# Nanobody mutations against a MORN repeat variant

Target, MORN repeat variant from Gammaproteobacteria: MSAKQETKIIRNEAGIKLAELEMIDGKPHGKTRQWSENGVLTLEAEMKNGQYHGPYKSWWANGNLKEVGSYREGKRVGSYQWYKPTGELWNEHSYE

Starting nanobody, numbered sequentially along the chain: EVQLVESGGGLVQAGGSLRLSCVASGINISSQMMAWYRQPPGNERDWVATIIGDGTIFADSVKGRFTVSRDNAKNTLYLQMNSLEPEDTATYYCWDWSYGIWGQGTLVTVSS

The predicted pose of the binder on its target:
Amino acid sequence: MSAKQETKIIRNEAGIKLAELEMIDGKPHGKTRQWSENGVLTLEAEMKNGQYHGPYKSWWANGNLKEVGSYREGKRVGSYQWYKPTGELWNEHSYE
Amino acid sequence: EVQLVESGGGLVQAGGSLRLSCVASGINISSQMMAWYRQPPGNERDWVATIIGDGTIFADSVKGRFTVSRDNAKNTLYLQMNSLEPEDTATYYCWDWSYGIWGQGTLVTVSS
Repeated sequence: MSAKQETKIIRNEAGIKLAELEMIDGKPHGKTRQWSENGVLTLEAEMKNGQYHGPYKSWWANGNLKEVGSYREGKRVGSYQWYKPTGELWNEHSYE
Repeated sequence: EVQLVESGGGLVQAGGSLRLSCVASGINISSQMMAWYRQPPGNERDWVATIIGDGTIFADSVKGRFTVSRDNAKNTLYLQMNSLEPEDTATYYCWDWSYGIWGQGTLVTVSS
């Protein structure tokens, strides 16, 4: 029995793409991406069985890096960094 | 600090309706990609719906019966569930994609 794969796209009322979610068997699984209304990528992450699992990056609406880290089974793991909207490292933490 | 609190669950007859609420604190949900999930008894958590901006998508099993909305002034996400079936029985959770956090859940029981 093959897994049912698809990509779900979410658009605002004006038709602008705000998110893409890779799905397997009706659950987020694989790559997920989020954009601002101006087309700036604001989130890119990996999902497994409906939970974050793997690399995680997010960006401010101005395009500057916001967060970099990883998740395992929905929880942050390893090195995780937060950046200010101006681009400077603001904080970091090692999870686990 | 960041917290999601679901409410509005309860016992309802098949064919009935419920509206669930998810009140957020510590974050402003207006800019967040948010989702509803549900966990049927003895099963894994299943995706129900996602909202970002004014855009929404739904799992096929609930499409046409459920809607998602939010009230930014109340920092609250809603799940309107209509034409409920016994298979909709589950604990319902809201989830914030950016923070990766869950609420505690609210139980919905649909009797036949």

All structures and binding outcomes described here were computed; none was measured in a laboratory.

## D54Y

D54Y, in CDR2, ranked worse than the incumbent, which at this point was the starting design. D54 packed against the target's E13 even though both side chains are acidic. Tyrosine removed that like charge, but the model could not place Y54 with confidence. Losing the repulsion evidently did not pay for the change, and without a reliable pose the contacts cannot say why.

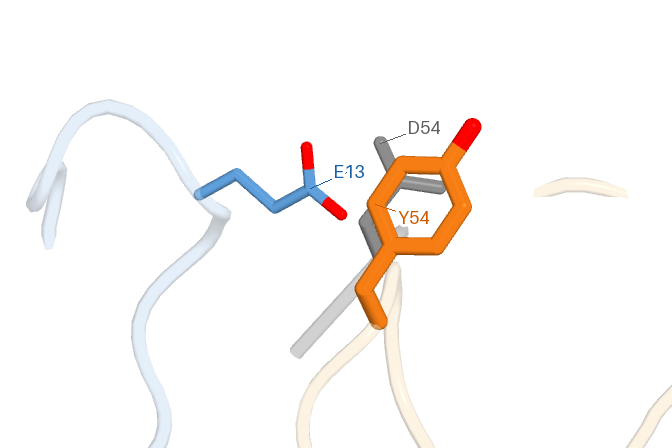
Close-up of D54Y, with the old side chain in gray, the new one in orange and the target's E13 in blue. In every panel, a dashed line is a polar contact in that particular model; the description keeps to bonds found in a majority of the models.

## I52N

The next round put asparagine at binder position 52, also in CDR2, and the result ranked far worse. I52 had packed on the target's I10, L18 and Q34, a mostly greasy patch. N52 had no dependable position in the model. A likely reason is polarity: asparagine's amide is poorly suited to a place beside isoleucine and leucine.

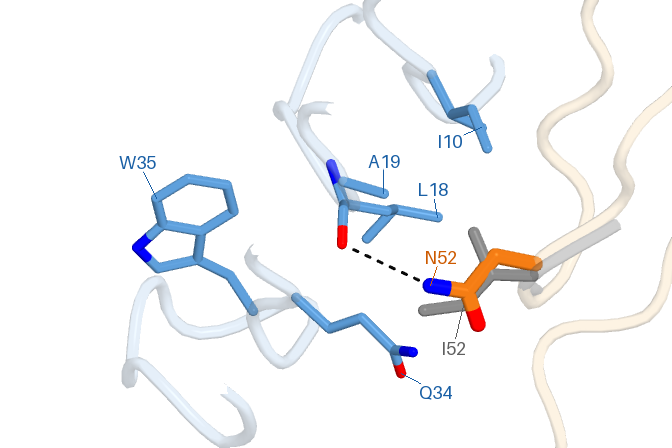
Close-up of I52N, with target residues I10, L18, A19, Q34 and W35.

## M33E

M33E, in CDR1, was much less likely to bind than the incumbent, by the model. M33 had rested on the target's A19, L21 and Q34, close to the patch used by I52. The glutamate came back without a trustworthy placement. Setting a negative charge against alanine and leucine probably carried a cost that no nearby contact was seen to repay.

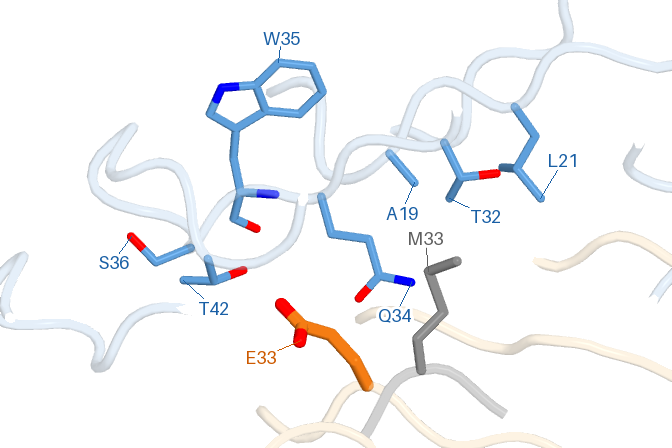
Close-up of M33E, with target residues A19, L21, T32, Q34, W35, S36 and T42.

## W97I

Replacing W97 in CDR3 with isoleucine ranked worse. The tryptophan had covered a wide stretch of target, packing on L21, P28, T32, M47 and Y52, while its backbone hydrogen-bonded to Y52. The model offered no settled pose for I97. Isoleucine is greasy but smaller and not aromatic, so it probably could not cover the same area.

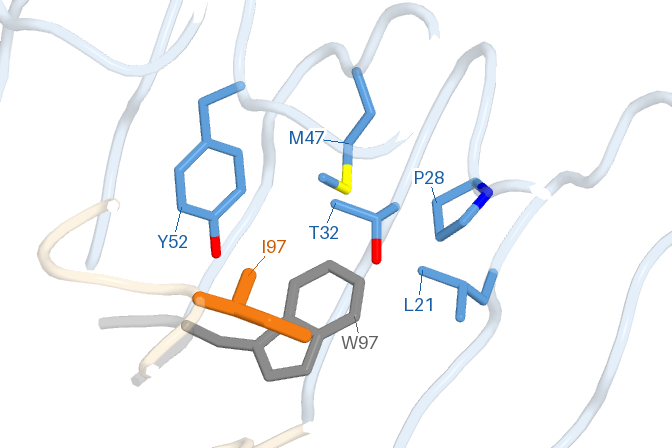
Close-up of W97I, with target residues L21, P28, T32, M47 and Y52.

## I52T

This round returned to binder position 52 with threonine, and predicted affinity was far lower than the incumbent's. Threonine is branched like isoleucine but carries a hydroxyl and is smaller. Its position over I10, L18 and Q34 could not be modelled reliably. As with asparagine, the likely problem was a polar group where the target offers mainly hydrocarbon.

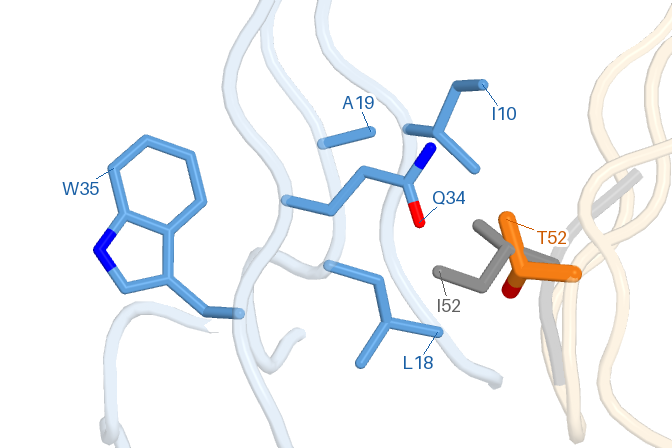
Close-up of I52T, with target residues I10, L18, A19, Q34 and W35.

## G55N

G55N, in CDR2, ranked worse. G55 has no side chain and only grazed the target's I10 and R11, so there was little contact to lose. Asparagine added bulk and polarity, but the model did not settle on a position for it. The contacts leave the drop unexplained; crowding by the added side chain is one possibility.

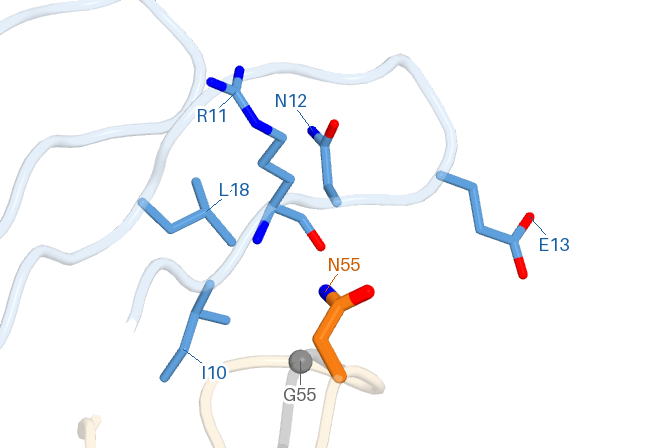
Close-up of G55N, with target residues I10, R11, N12, E13 and L18.

## G100N

G100N, in CDR3, ranked far better than the starting design and became the new incumbent. G100 had made only slight contact with the target's Y71 and G74. N100 packed on Y52, and its side chain hydrogen-bonded to the backbone of G74. The gain probably came from giving a nearly idle position a polar side chain that could do both jobs. This was the round's only mutation, so the predicted improvement belongs to it.

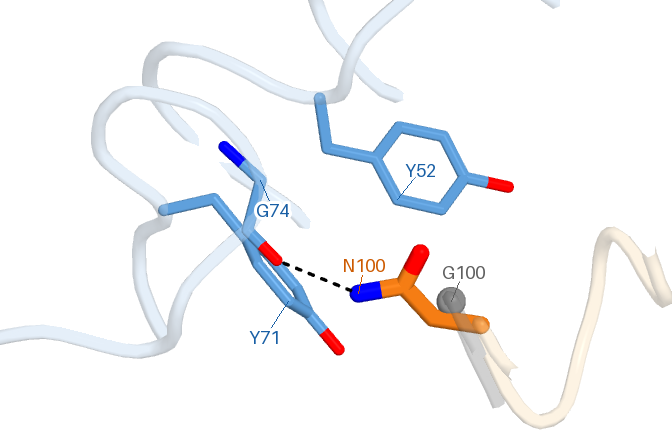
Close-up of G100N, with target residues Y52, Y71 and G74.

## W97Y

With N100 in place, W97Y ranked better, and the incumbent now carried both mutations. In CDR3, W97 had packed on the target's L21, P28, T32, M47 and Y52. Y97 packed only on T32, though its backbone kept the hydrogen bond to Y52. Elsewhere, the binder's T50 and I57 both gained packing on L21. The smaller aromatic ring may have left room for them, which would help explain how a residue with fewer contacts of its own gave a better prediction.

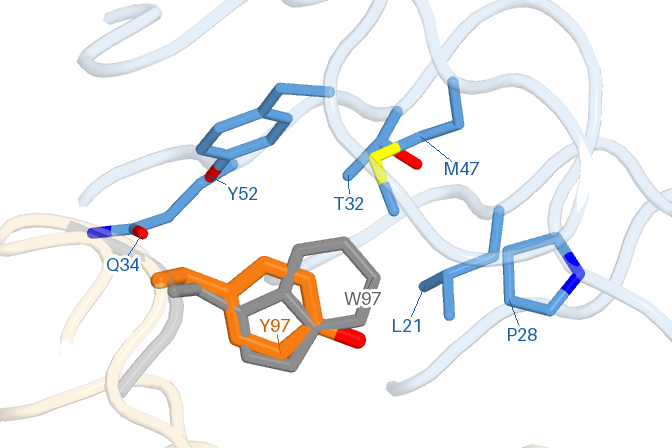
Close-up of W97Y, with target residues L21, P28, T32, Q34, M47 and Y52.

## I52V

I52V left predicted binding about unchanged, so the incumbent kept its isoleucine. V52 packed on the same three target residues, I10, L18 and Q34. Valine is slightly smaller but just as nonpolar, which fits the idea that this part of CDR2 needs a greasy side chain more than one exact shape.

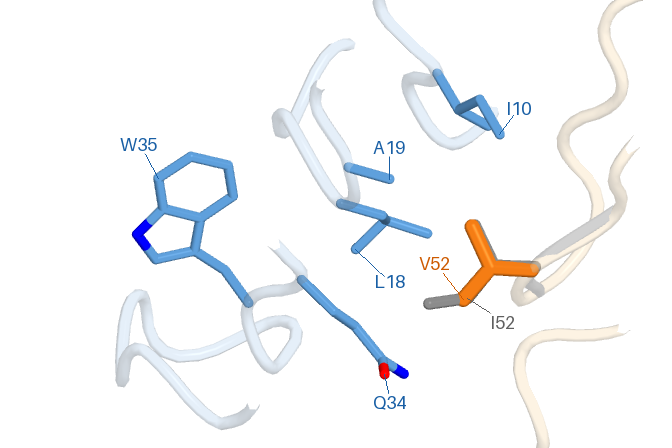
Close-up of I52V, with target residues I10, L18, A19, Q34 and W35.

## I52L

Leucine at the same position also ranked about level with the incumbent and was not carried forward. L52 again packed on the target's I10, L18 and Q34. Leucine matches isoleucine in size and polarity and differs only in where it branches, a difference the model appeared to tolerate here.

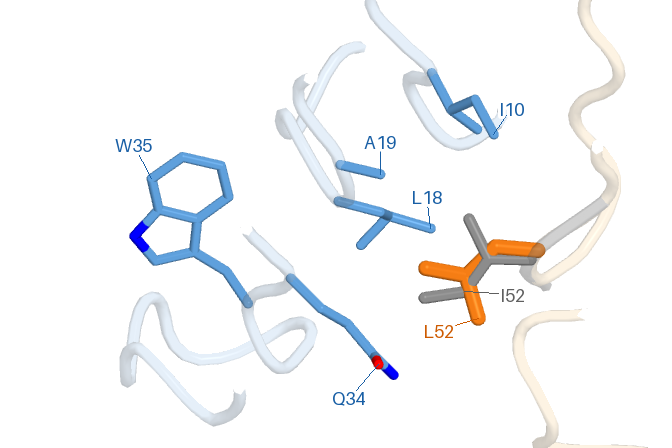
Close-up of I52L, with target residues I10, L18, A19, Q34 and W35.

## F58E

F58E, at the end of CDR2, was neither more nor less likely to bind, by the model. F58 had only brushed the target's K8, and E58 did the same. Opposite charges might have been expected to attract, but no salt bridge appeared. Nearby, the binder's W47 gained packing on L21 while I57 lost it. The slight contact at position 58 probably explains why even a change of charge mattered so little.

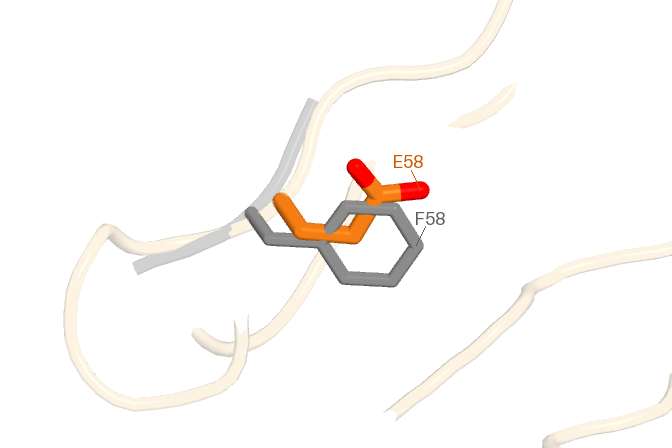
Close-up of F58E, where no target residue is close enough to be drawn.

## W95I

W95I, in CDR3, ranked far worse. W95 had packed on the target's M47 and Y52, whereas I95 only skimmed G50. Y97 picked up packing on M47 and Y52, and I52 gained A19. Against that, M33 lost A19, Y37 lost its hydrogen bond to the backbone of G50, and D46 lost its salt bridge with K27. Isoleucine was probably too small, and lacked the aromatic face, to hold the tryptophan's place.

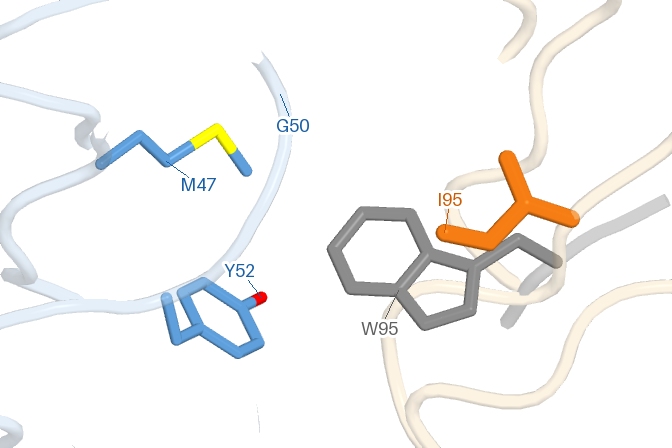
Close-up of W95I, with target residues M47, G50 and Y52.

## F58I

Back at binder position 58, isoleucine gave predicted affinity about equal to the incumbent's, and F58 stayed. I58 had no steady contact with the target, not even the light touch on K8 that phenylalanine had made. Giving up an aromatic ring cost nothing noticeable, probably because the ring had been doing little at the interface.

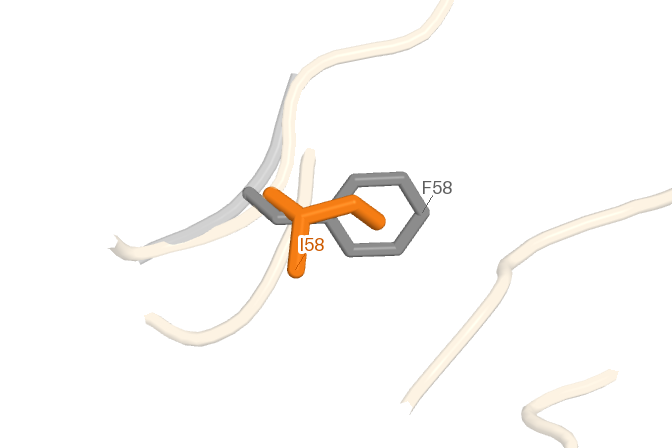
Close-up of F58I, where no target residue is close enough to be drawn.

## W95Y

W95Y kept an aromatic ring at position 95, yet it ranked far worse. Y95 just touched the target's Q51 and no longer packed on M47 or Y52. Y97 moved onto those two residues but gave up T32, while T50 and I57 both lost L21. Being aromatic was not enough; the tryptophan's larger surface was probably needed as well.

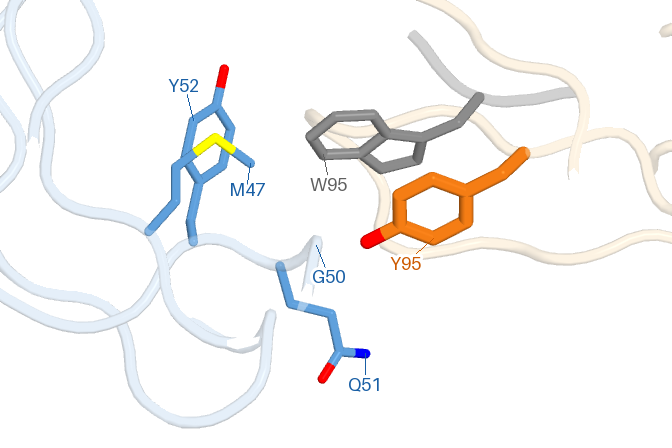
Close-up of W95Y, with target residues M47, G50, Q51 and Y52.

## F58Y

Tyrosine at position 58 also left predicted binding about where it was, and the incumbent was kept. Y58 made the same marginal contact with the target's K8 as F58. The added hydroxyl found no recorded partner, in keeping with a side chain that sits at the margin of the interface.

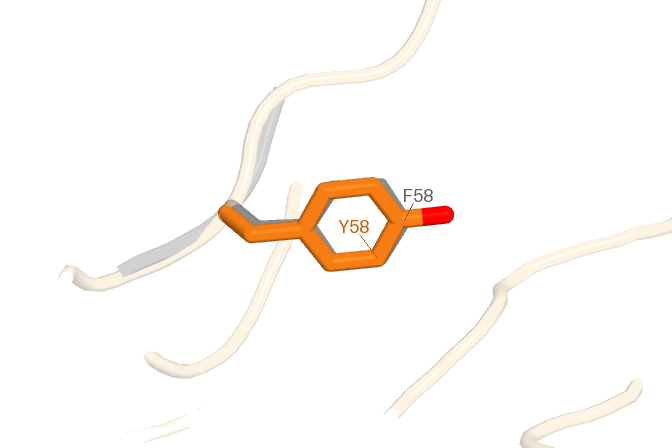
Close-up of F58Y, where no target residue is close enough to be drawn.

## T50D

T50D, in CDR2, ranked worse than the incumbent. T50 had packed on the target's I10 and L21, but D50 hardly met either one, and the neighboring I57 lost its own packing on L21. A negative charge beside isoleucine and leucine is a plausible cause, since neither can offer it a partner.

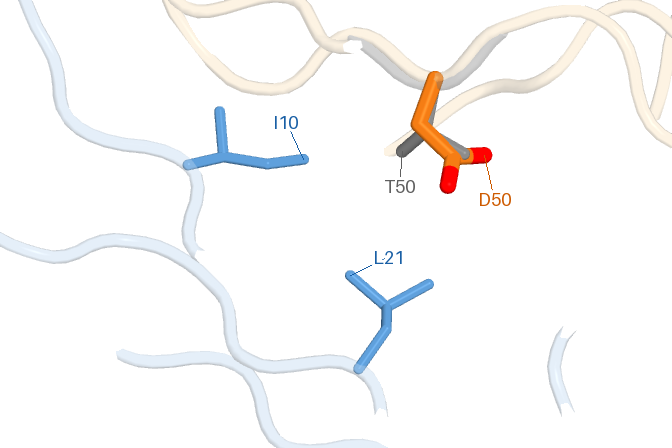
Close-up of T50D, with target residues I10 and L21.

## W95L

With leucine in place of W95, the design ranked far worse. L95 merely grazed the target's G50, leaving M47 and Y52 to Y97, which packed on both. The backbone of S98 also gained a hydrogen bond to Y71. Those gains did not make up for the losses: M33 came away from A19, and Y37 lost both its packing on G50 and its hydrogen bond to that residue's backbone. Leucine, like isoleucine, was probably too small to fill the tryptophan's role.

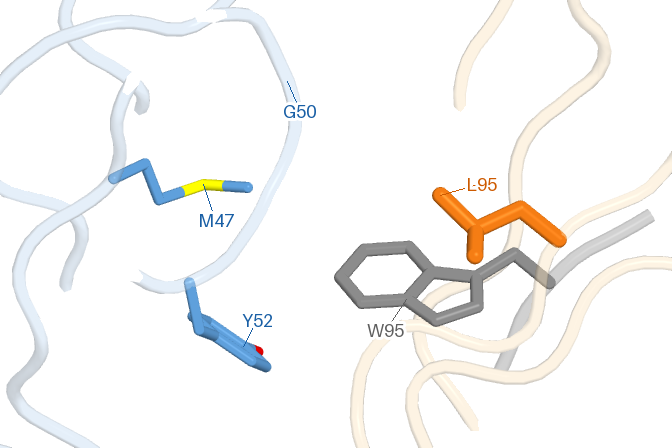
Close-up of W95L, with target residues M47, G50 and Y52.

## S98W

S98W, in CDR3, ranked worse, although it made more contact. S98 had lain lightly against the target's Q34, L43 and Y56. W98 packed on T42, L43, S58 and K66. The listed contacts do not explain the drop, and they show that added contact at this position did not bring better predicted binding.

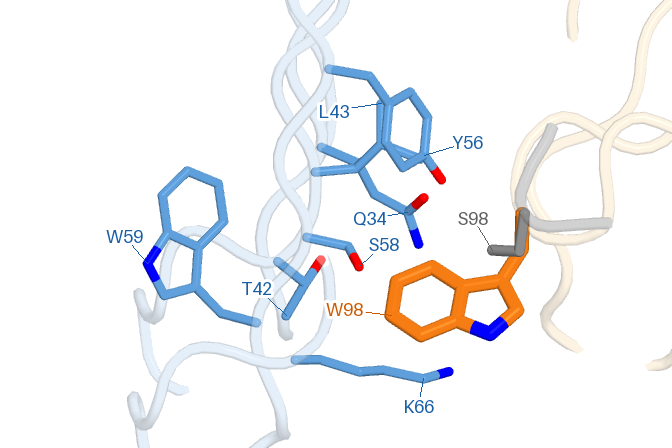
Close-up of S98W, with target residues Q34, T42, L43, Y56, S58, W59 and K66.

## I57F

I57F, in CDR2, lowered predicted affinity. Both side chains packed on the target's K8 and I10, but phenylalanine exchanged L21 for M23, and the binder's W47 lost its packing on K8. Both residues are greasy, so size is the likelier issue: the bulkier ring may have disturbed a neighborhood that isoleucine fitted.

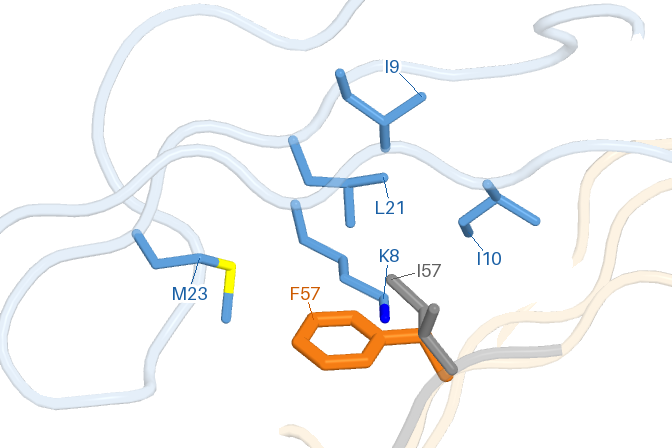
Close-up of I57F, with target residues K8, I9, I10, L21 and M23.

## The resulting design

The overall best was the starting nanobody carrying G100N and W97Y, which ranked far better than the start.

Final design: EVQLVESGGGLVQAGGSLRLSCVASGINISSQMMAWYRQPPGNERDWVATIIGDGTIFADSVKGRFTVSRDNAKNTLYLQMNSLEPEDTATYYCWDYSYNIWGQGTLVTVSS

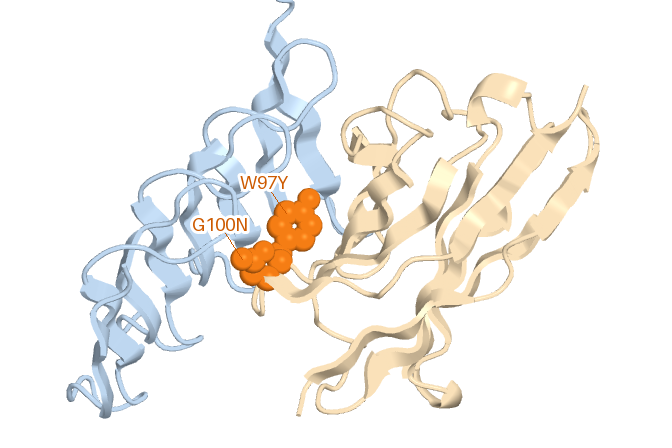
The whole final complex, with the target in pale blue, the binder in pale orange and the side chains that differ from the start as orange spheres.

## What this target wants from a binder

The predictions favor a greasy center. The target's I10, L18, A19 and L21 are met by the binder's M33, T50, I52 and I57. Position 52 accepted isoleucine, valine or leucine, while asparagine and threonine ranked far worse, though those two were tested before N100 and Y97 were present. Acidic replacements at 33 and 50 also ranked lower. At 57, isoleucine was favored over phenylalanine.

In CDR3, W95 looks hardest to replace: isoleucine, leucine and tyrosine all ranked far worse. Position 97 favored tyrosine over tryptophan once N100 was present; isoleucine did worse than tryptophan, but only in the starting design. N100 is the clearest gain, a polar side chain able to reach the backbone of G74 and pack on Y52.

Position 58 tolerated acidic, aliphatic and aromatic side chains alike, so it offers little leverage. The predictions advise against asparagine at 55, tryptophan at 98 and tyrosine at 54, although the contacts do not make the reasons clear. The modelled salt bridges from E44 and D46 to the target's K27 suggest keeping acidic residues there, but neither position was mutated, so their importance remains an open question.